The binder covers a surface of beta strands and their connecting loops on a lipocalin-like domain-containing protein from Flavobacteriales. This surface mixes aromatic and aliphatic side chains with charged ones and stretches of exposed backbone.

Target sequence: MKYLTTLIVLLVLNTDSNFDYKKLIGTWSRKSIANTKDTGVFIFKSDSTASFEVRKANTDNLIAGMTGPYSILKSKGILKVTMLGKEKTFKIIKLSQDTLTFTNVTENKEAQTFVRSK

Starting sequence of the 70-residue minibinder: PLDLFKEAFFSDEEVKAIESVVKLALTGTKEEVFEKLKKVMEEFKEPGKTYLFLVRNGKGEINEYTVTNN

Backbone model:
Amino acid sequence: MKYLTTLIVLLVLNTDSNFDYKKLIGTWSRKSIANTKDTGVFIFKSDSTASFEVRKANTDNLIAGMTGPYSILKSKGILKVTMLGKEKTFKIIKLSQDTLTFTNVTENKEAQTFVRSK
Amino acid sequence: PLDLFKEAFFSDEEVKAIESVVKLALTGTKEEVFEKLKKVMEEFKEPGKTYLFLVRNGKGEINEYTVTNN
């Protein structure tokens, strides 16, 4: 009974934190829909800083990038990132080893999917 | 050419400001780009900490700008 209750609690905790947020750390990329020559790169570091960069897809050369703090409200799957002086709020839809999908609730934009890059 | 900022999570006003900085970085001096970034950050006027902006210039060099909102 006690060990079954402990196991159920652990399963519920994993369900309540649907995502393993340690997997957020790293570098994520996607291609532009409107301009296939550019790549968007989102970087999350363990020191709670995030970067978003636009690079040329064929050379990986930086065009422009911004860095700012981020935080996660794990109970709700909410990711907050501050860039260009404004806090942006995202709802995480999927987070796996190779896939990150979120919606932008601050700017009312469609969901975006990034794949982990090396 | 900065469609990814528009596609990502920036407002139309923010994208226009970013585009103006990127265009200026191709031909302008580092000081001119920094002053432009300061004006852009003032227009958004959110209280905040120091923020980092990176942009490639016309020589292909990556310049890093640190801007603080009060």
């Amino acid at each position: 009974m006690k060990y079954l209750t402990t196991l159920i609690v652990l399963l519920v905790l994993n369900t309540d934190s649907n995502f393993d947020y340690k997997k957020l750390i790293g570098t994520w990329s996607r291609k532009s829909i409107a301009n296939t020559k550019d790549t968007g790169v989102f970087i999350f570091k363990s020191d709670s800083t995030a970067s978003f960069e636009v690079r040329k897809a064929n050379t990986d050369n930086l065009i422009a990038g911004m860095t700012g703090p981020y935080s996660i409200l794990k109970s709700k799957g909410i990711l907050k990132v501050t860039m260009l002086g404004k806090e942006k709020t995202f709802k995480i839809i999927k987070l796996s080893q190779d896939t990150l999908t979120f919606t932008n609730v601050t700017e009312n934009k469609e969901a975006q999917t990034f794949v982990r890059s090396k | 050419p900065l469609d990814l900022f528009k596609e990502a999570f920036f407002s139309d006003e923010e994208v226009k400001a970013i585009e103006s900085v990127v265009k200026l970085a191709l031909t302008g001096t580092k000081e001119e780009v920094f002053e432009k970034l300061k004006k852009v950050m003032e227009e958004f006027k959110e209280p905040g900490k120091t923020y980092l902006f990176l942009v490639r210039n016309g020589k292909g060099e990556i310049n890093e700008y640190t801007v603080t909102n009060n």

All structures and outcomes here come from computation and interface scoring, with nothing measured at the bench. Each design is compared with its parent, the best design so far. Target residues are always marked as such, and all others belong to the binder.

## Design 1: Position 7

What does E7Q do in the first helix? It ties with the parent by the score. E7 forms a salt bridge with target R30 and hydrogen bonds to target S32, I33 and A34. Glutamine gives these up but hydrogen bonds to target R30 and Q112, which may compensate. E7 stays.

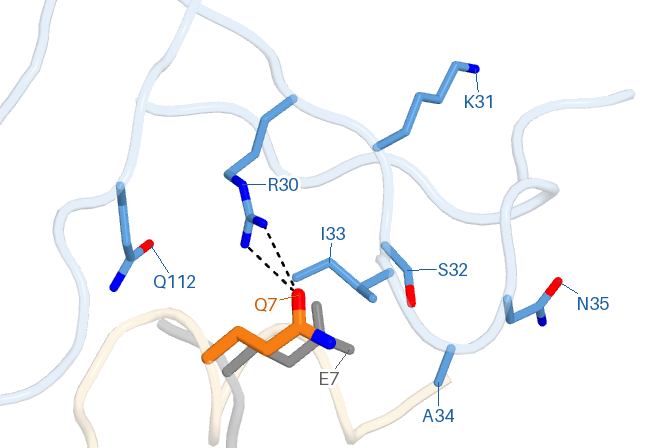
E7Q beside target R30, S32, I33 and Q112, with the old side chain gray, the new one orange and target residues blue. In every panel, a dashed line is a polar contact in that particular model; the discussion ignores those that don't recur across predictions.

## Design 2: Positions 4, 54 and 69

How does L4Y+L54H+N69Y compare? The score is about the same, and the parent stands. In the first helix, Y4 gains hydrogen bonds to target R30 and reaches target F52 and F114, but leaves target D38 and V54. H54 preserves the first strand's backbone bond to target G65, while position 69 has no lasting contact either way.

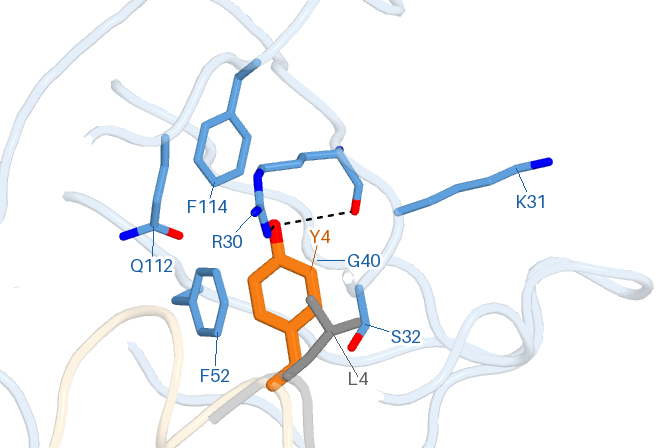
L4Y among target R30, S32, F52 and F114.

## Design 3: Position 56

What follows from R56L in the first strand? The design is level with the parent, so R56 remains. Both residues pair through their backbone with target I63, a bond that needs no particular side chain. Leucine's added contact with that residue brings no evident benefit.

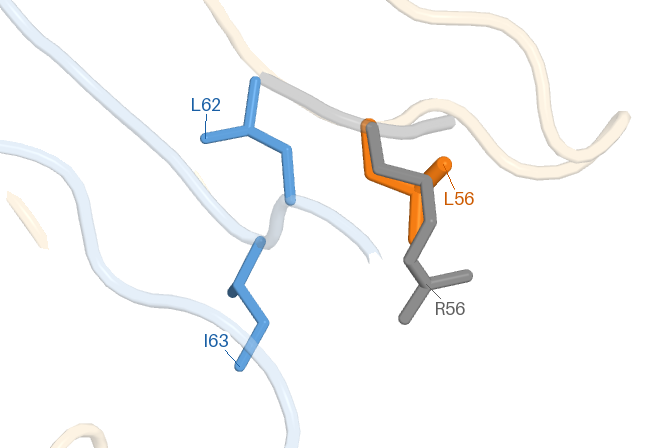
R56L next to target L62 and I63.

## Design 4: Position 9

Does F9Y, in the loop after the first helix, make a difference? By the score it makes essentially none, and it is not kept. F9 lies among target F42, F52, M83, K88 and F90. Tyrosine retains target F90 but otherwise turns to target F102 and Q112, suggesting that the original ring contacts are not essential.

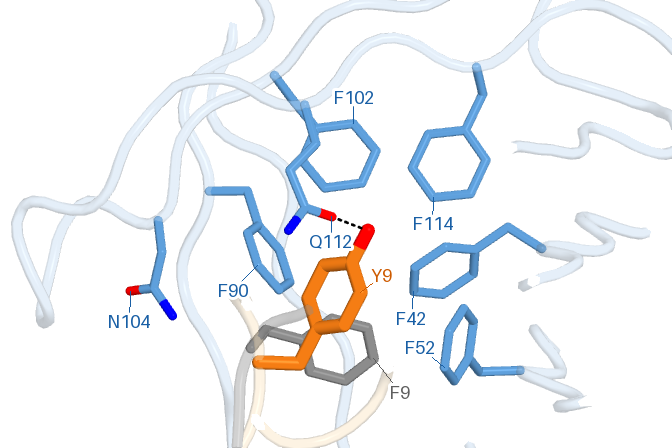
F9Y with target F42, F52, F90, F102 and Q112.

## Design 5: Positions 9, 14 and 44

What happens with F9Y+E14K+F44S? The design is far inferior by the score and is discarded. Its placement on the target is too uncertain to yield contacts. In the parent, E14 of the second helix forms a salt bridge with target K88, and F44 of the third rests against target L84 and K86. Since F9Y alone is tolerated, charge repulsion, lost nonpolar contact or both are plausible causes.

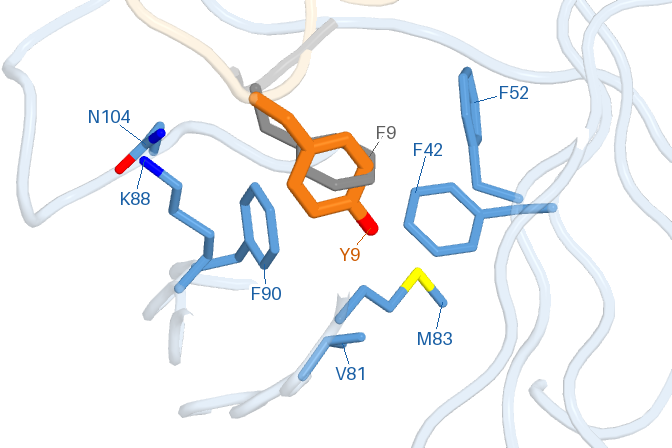
F9Y near target F42, F52, M83, K88 and F90.

## Design 6: Position 54

How does L54R fare in the first strand? It is superior by the score and becomes the parent. Arginine preserves leucine's contact with target L62 and backbone bond to target G65, and adds a salt bridge to target E53. A long polar side chain may suit this spot, though the comparison does not establish that charge is the reason.

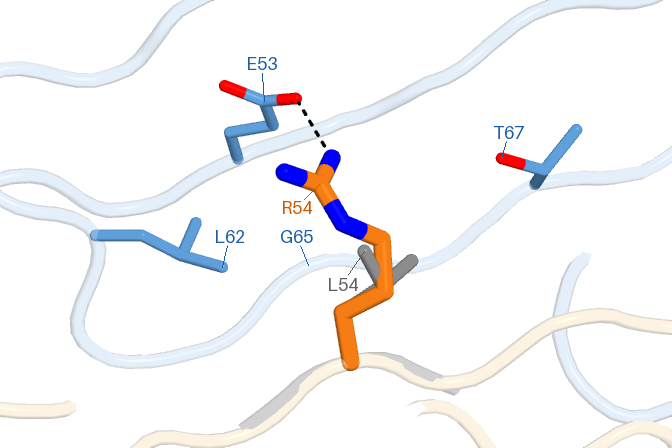
L54R beside target E53, L62 and G65.

## Design 7: Position 11

What comes of S11H, in the loop before the second helix? The score hardly moves, and S11 is retained. Serine only grazes target K88 and E107, whereas histidine lies against target E107 and hydrogen bonds to it. Backbone bonds from A8 and F9 to target N104 disappear, possibly cancelling the gain.

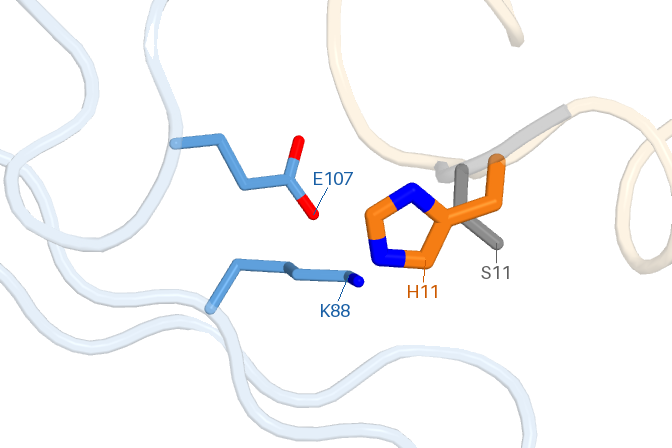
S11H with target K88 and E107.

## Design 8: Position 51

Where does Y51L, in the first strand, rank? This design is superior to the parent, and L51 is carried forward. Tyrosine spreads over target P69, T82, L84 and G85, while leucine settles against target M66 and L84. A compact aliphatic side chain probably fits this greasy pair better.

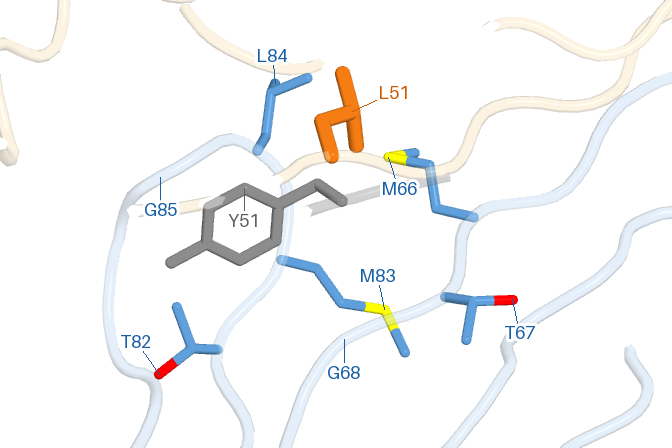
Y51L near target M66, T82, L84 and G85.

## Design 9: Charge at position 54

What does reversing a charge with R54E do? It leaves the score about where it was, and R54 stays. Glutamate loses the contact with target L62 and puts a negative charge near target E53, yet keeps the backbone bond to target G65. The salt bridge is therefore unlikely to explain arginine's advantage over leucine by itself.

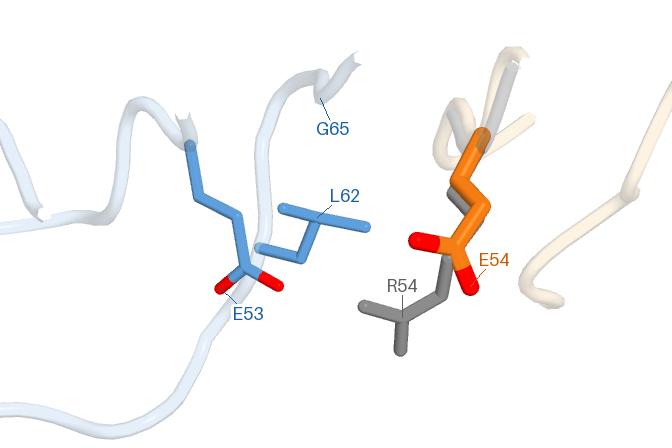
R54E beside target E53, L62 and G65.

## Design 10: Glycine at position 9

What is the effect of removing a loop side chain with F9G? The result is superior by the score and is the new parent. The ring's contacts with target F42, F52 and M83 vanish, and glycine only skims target K88 and F90. Meanwhile A8 reaches target F42, E7 leans on target R30, and E14 hydrogen bonds to the backbone of target K86. Glycine may let its neighbours settle in a way that neither aromatic residue allows, but the contacts do not fully explain the gain.

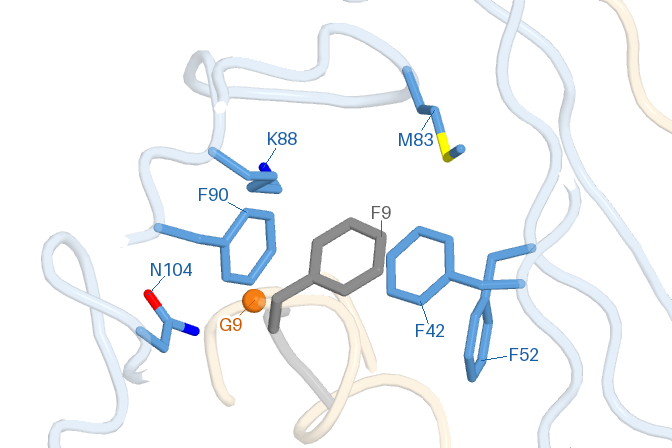
F9G among target F42, F52, M83, K88 and F90.

## Design 11: Positions 11, 52 and 53

How does S11K+L52H+F53T turn out? It is inferior by a wide margin and is dropped. K11 gains a salt bridge to target E107, and in the first strand H52 still pairs with target T67 while T53 still meets target M66. However, F5 loses target M66 and V40 loses target L84. Poorer cover of these nonpolar residues may be responsible, though no single replacement can be blamed.

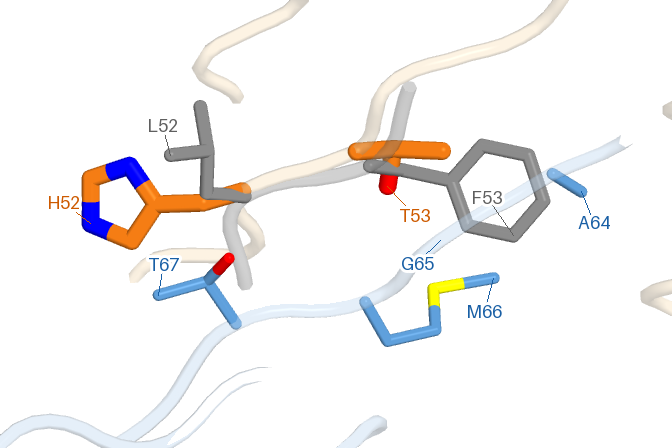
L52H+F53T along target A64, G65, M66 and T67.

## Design 12: Position 4

What does L4Y do on its own? By the score it is inferior, so L4 remains. Leucine nestles among target S32, D38, T39, G40 and V54. Tyrosine hydrogen bonds to the backbone of target D38 but touches only that residue and target V54. The ring may fit poorly in this parent; in design 2, with different neighbours and companion replacements, it finds other contacts.

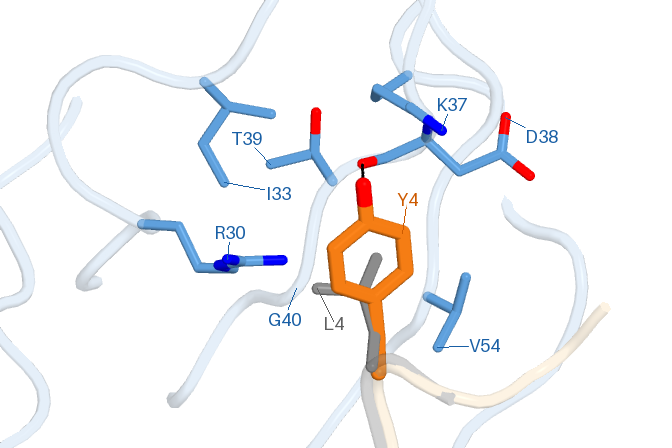
L4Y with target D38, T39, G40 and V54.

## Design 13: Positions 5, 10 and 45

What results from F5Y+F10L+K45A? The combination is superior by the score, and all three replacements pass into the parent. In the first helix, Y5 keeps target V54 and M66 while leaving target F52 and A64. In the loops, L10 keeps target M66 and L84 while leaving target M83 and K88, and A45 meets target G85 where lysine had no stable partner. The fit around this patch may be closer, but the credit cannot be divided.

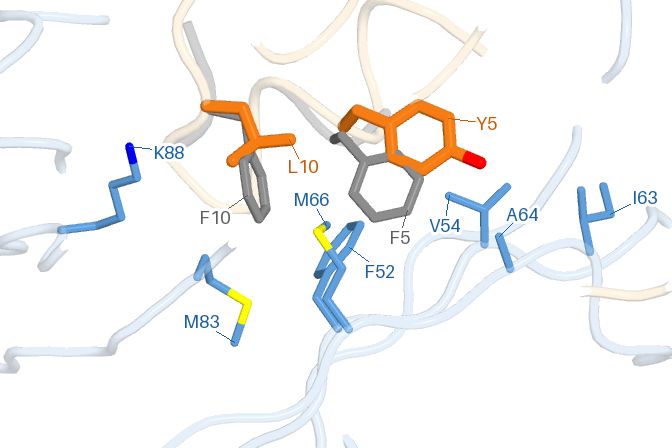
F5Y+F10L near target F52, V54, M66 and M83.

## Design 14: Position 41

Does M41F in the third helix change the ranking? The two designs are comparable by the score, and M41 is kept. Both side chains lie against target L84 and G85, so either kind of nonpolar group appears to serve.

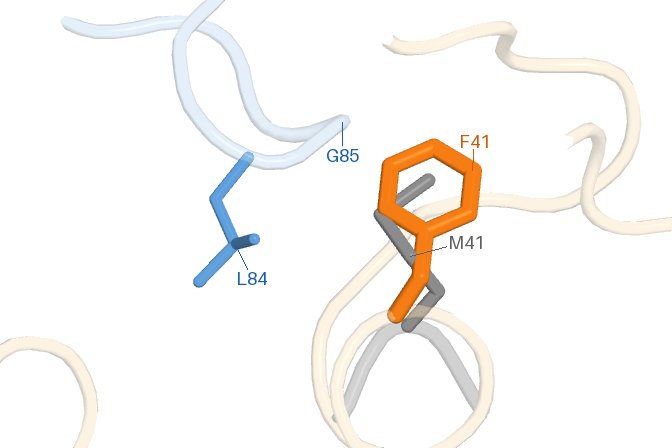
M41F against target L84 and G85.

## Design 15: Positions 1, 51 and 53

How does P1R+L51M+F53S perform? It proves inferior to the parent and is set aside. Position 1 has little contact before or after, and M51 meets target M66 and L84 as leucine does. S53 trades the ring's cover of target A64, G65 and M66 for a hydrogen bond to the backbone of target G65. As in design 11, losing F53 is a reasonable suspect, although neither design isolates it.

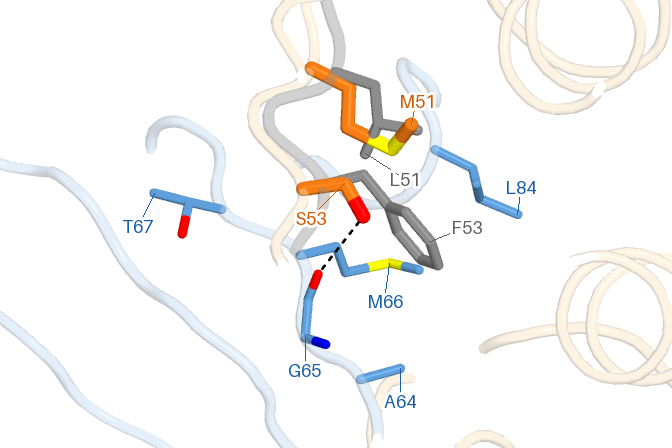
L51M+F53S beside target A64, G65, M66 and L84.

## Design 16: Position 3

What about D3S in the first helix? It is neither superior nor inferior by the score, and D3 stays. Aspartate hydrogen bonds to target S32 and the backbone of target I33, while serine makes no persistent contact. These bonds seem to add little, perhaps because water can satisfy the same groups.

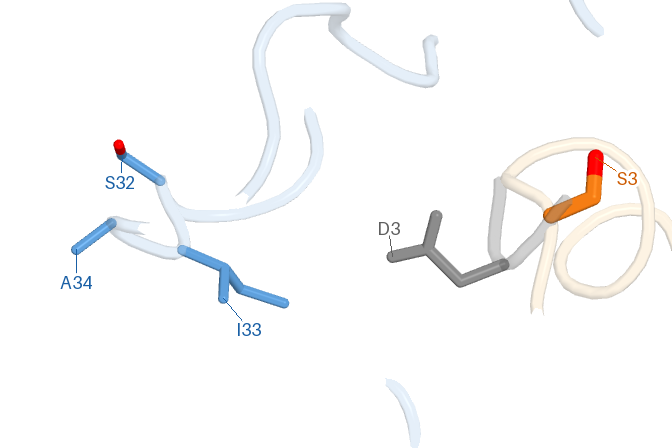
D3S near target S32, I33 and A34.

## Design 17: Position 46

What does E46I do in the loop before the first strand? The design is markedly inferior, and the parent is unchanged. E46 makes a backbone hydrogen bond with target G85, but the variant cannot be placed reliably, so its contacts are unknown. Isoleucine branches close to the backbone and may disfavor the loop shape that this bond needs.

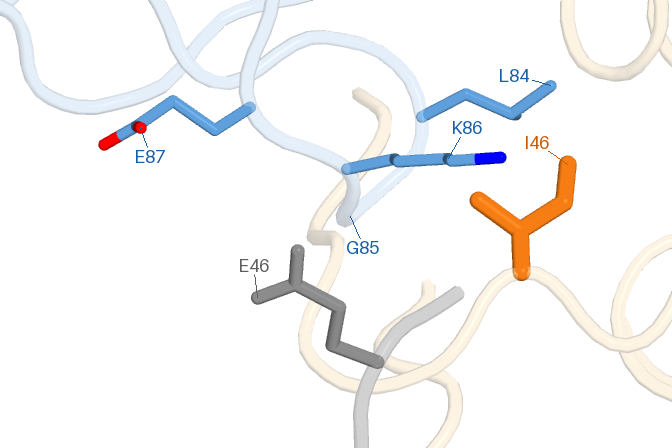
E46I, laid onto the parent's pose, with target L84, G85, K86 and E87.

## Design 18: Positions 6, 10 and 45

Where does K6N+L10R+A45E land? It is far inferior by the score and is not adopted. N6 removes a positive charge from the first helix near target K109. R10 and E45 both hydrogen bond to the backbone of target L84, but position 10 loses target M66, and E46 loses its bond to target G85. Charged groups may disturb this largely nonpolar region, though their effects are not separated.

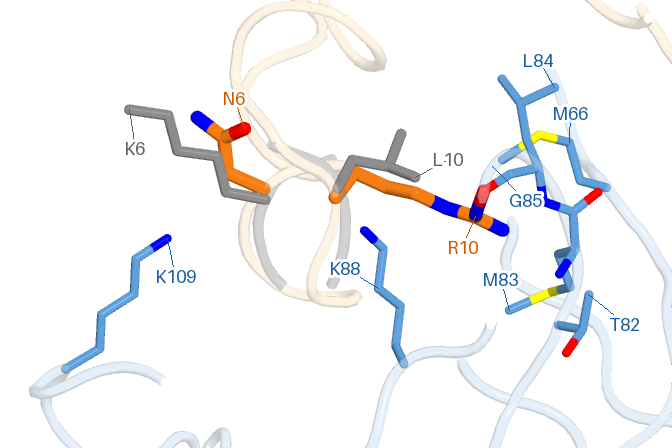
K6N+L10R with target M66, L84, G85 and K109.

## What the target wants

The best design is design 13, which carries F5Y+F9G+F10L+K45A+Y51L+L54R. It is far superior to the start by the score, and its interface is predicted with confidence.

Final sequence: PLDLYKEAGLSDEEVKAIESVVKLALTGTKEEVFEKLKKVMEEFAEPGKTLLFRVRNGKGEINEYTVTNN

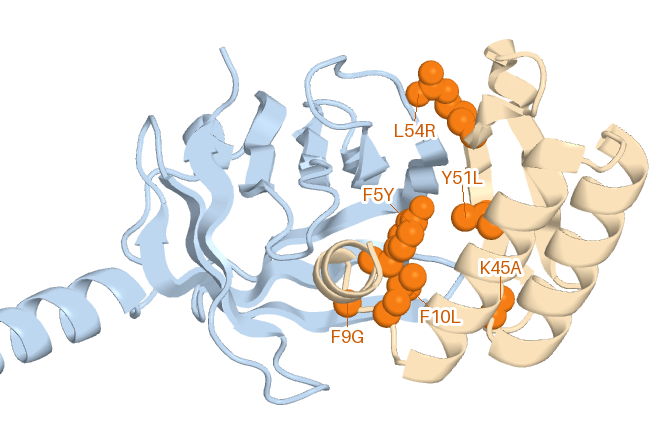
The whole final complex, with the target pale blue, the binder pale orange and the side chains that differ from the start as orange spheres.

The predictions favor nonpolar cover for target M66 and L84. Leucines at positions 10 and 51 and isoleucine at 18 touch both, supported by aromatic residues at 5 and 53 and by methionine or phenylalanine at 41. Alongside, positions 52, 54 and 56 pair through their backbone with target T67, G65 and I63. Position 54 does well with a long polar side chain of either charge, and 56 accepts arginine or leucine.

Elsewhere the models favor leucine at 4, glycine over an aromatic ring at 9, and a loop that holds A45 and E46 against target G85. E14 pairs with target K88 and is prudently left acidic. E7 pairs with target R30, although glutamine also serves.

The predictions argue against isoleucine at 46 and, in the later parent, tyrosine at 4. On the evidence of combined replacements only, they also discourage small polar residues at 44 or 53, lysine at 14, and arginine at 10 with glutamate at 45. An extra hydrogen bond or salt bridge is no guarantee of tighter predicted binding, especially when it costs nonpolar contact or backbone pairing.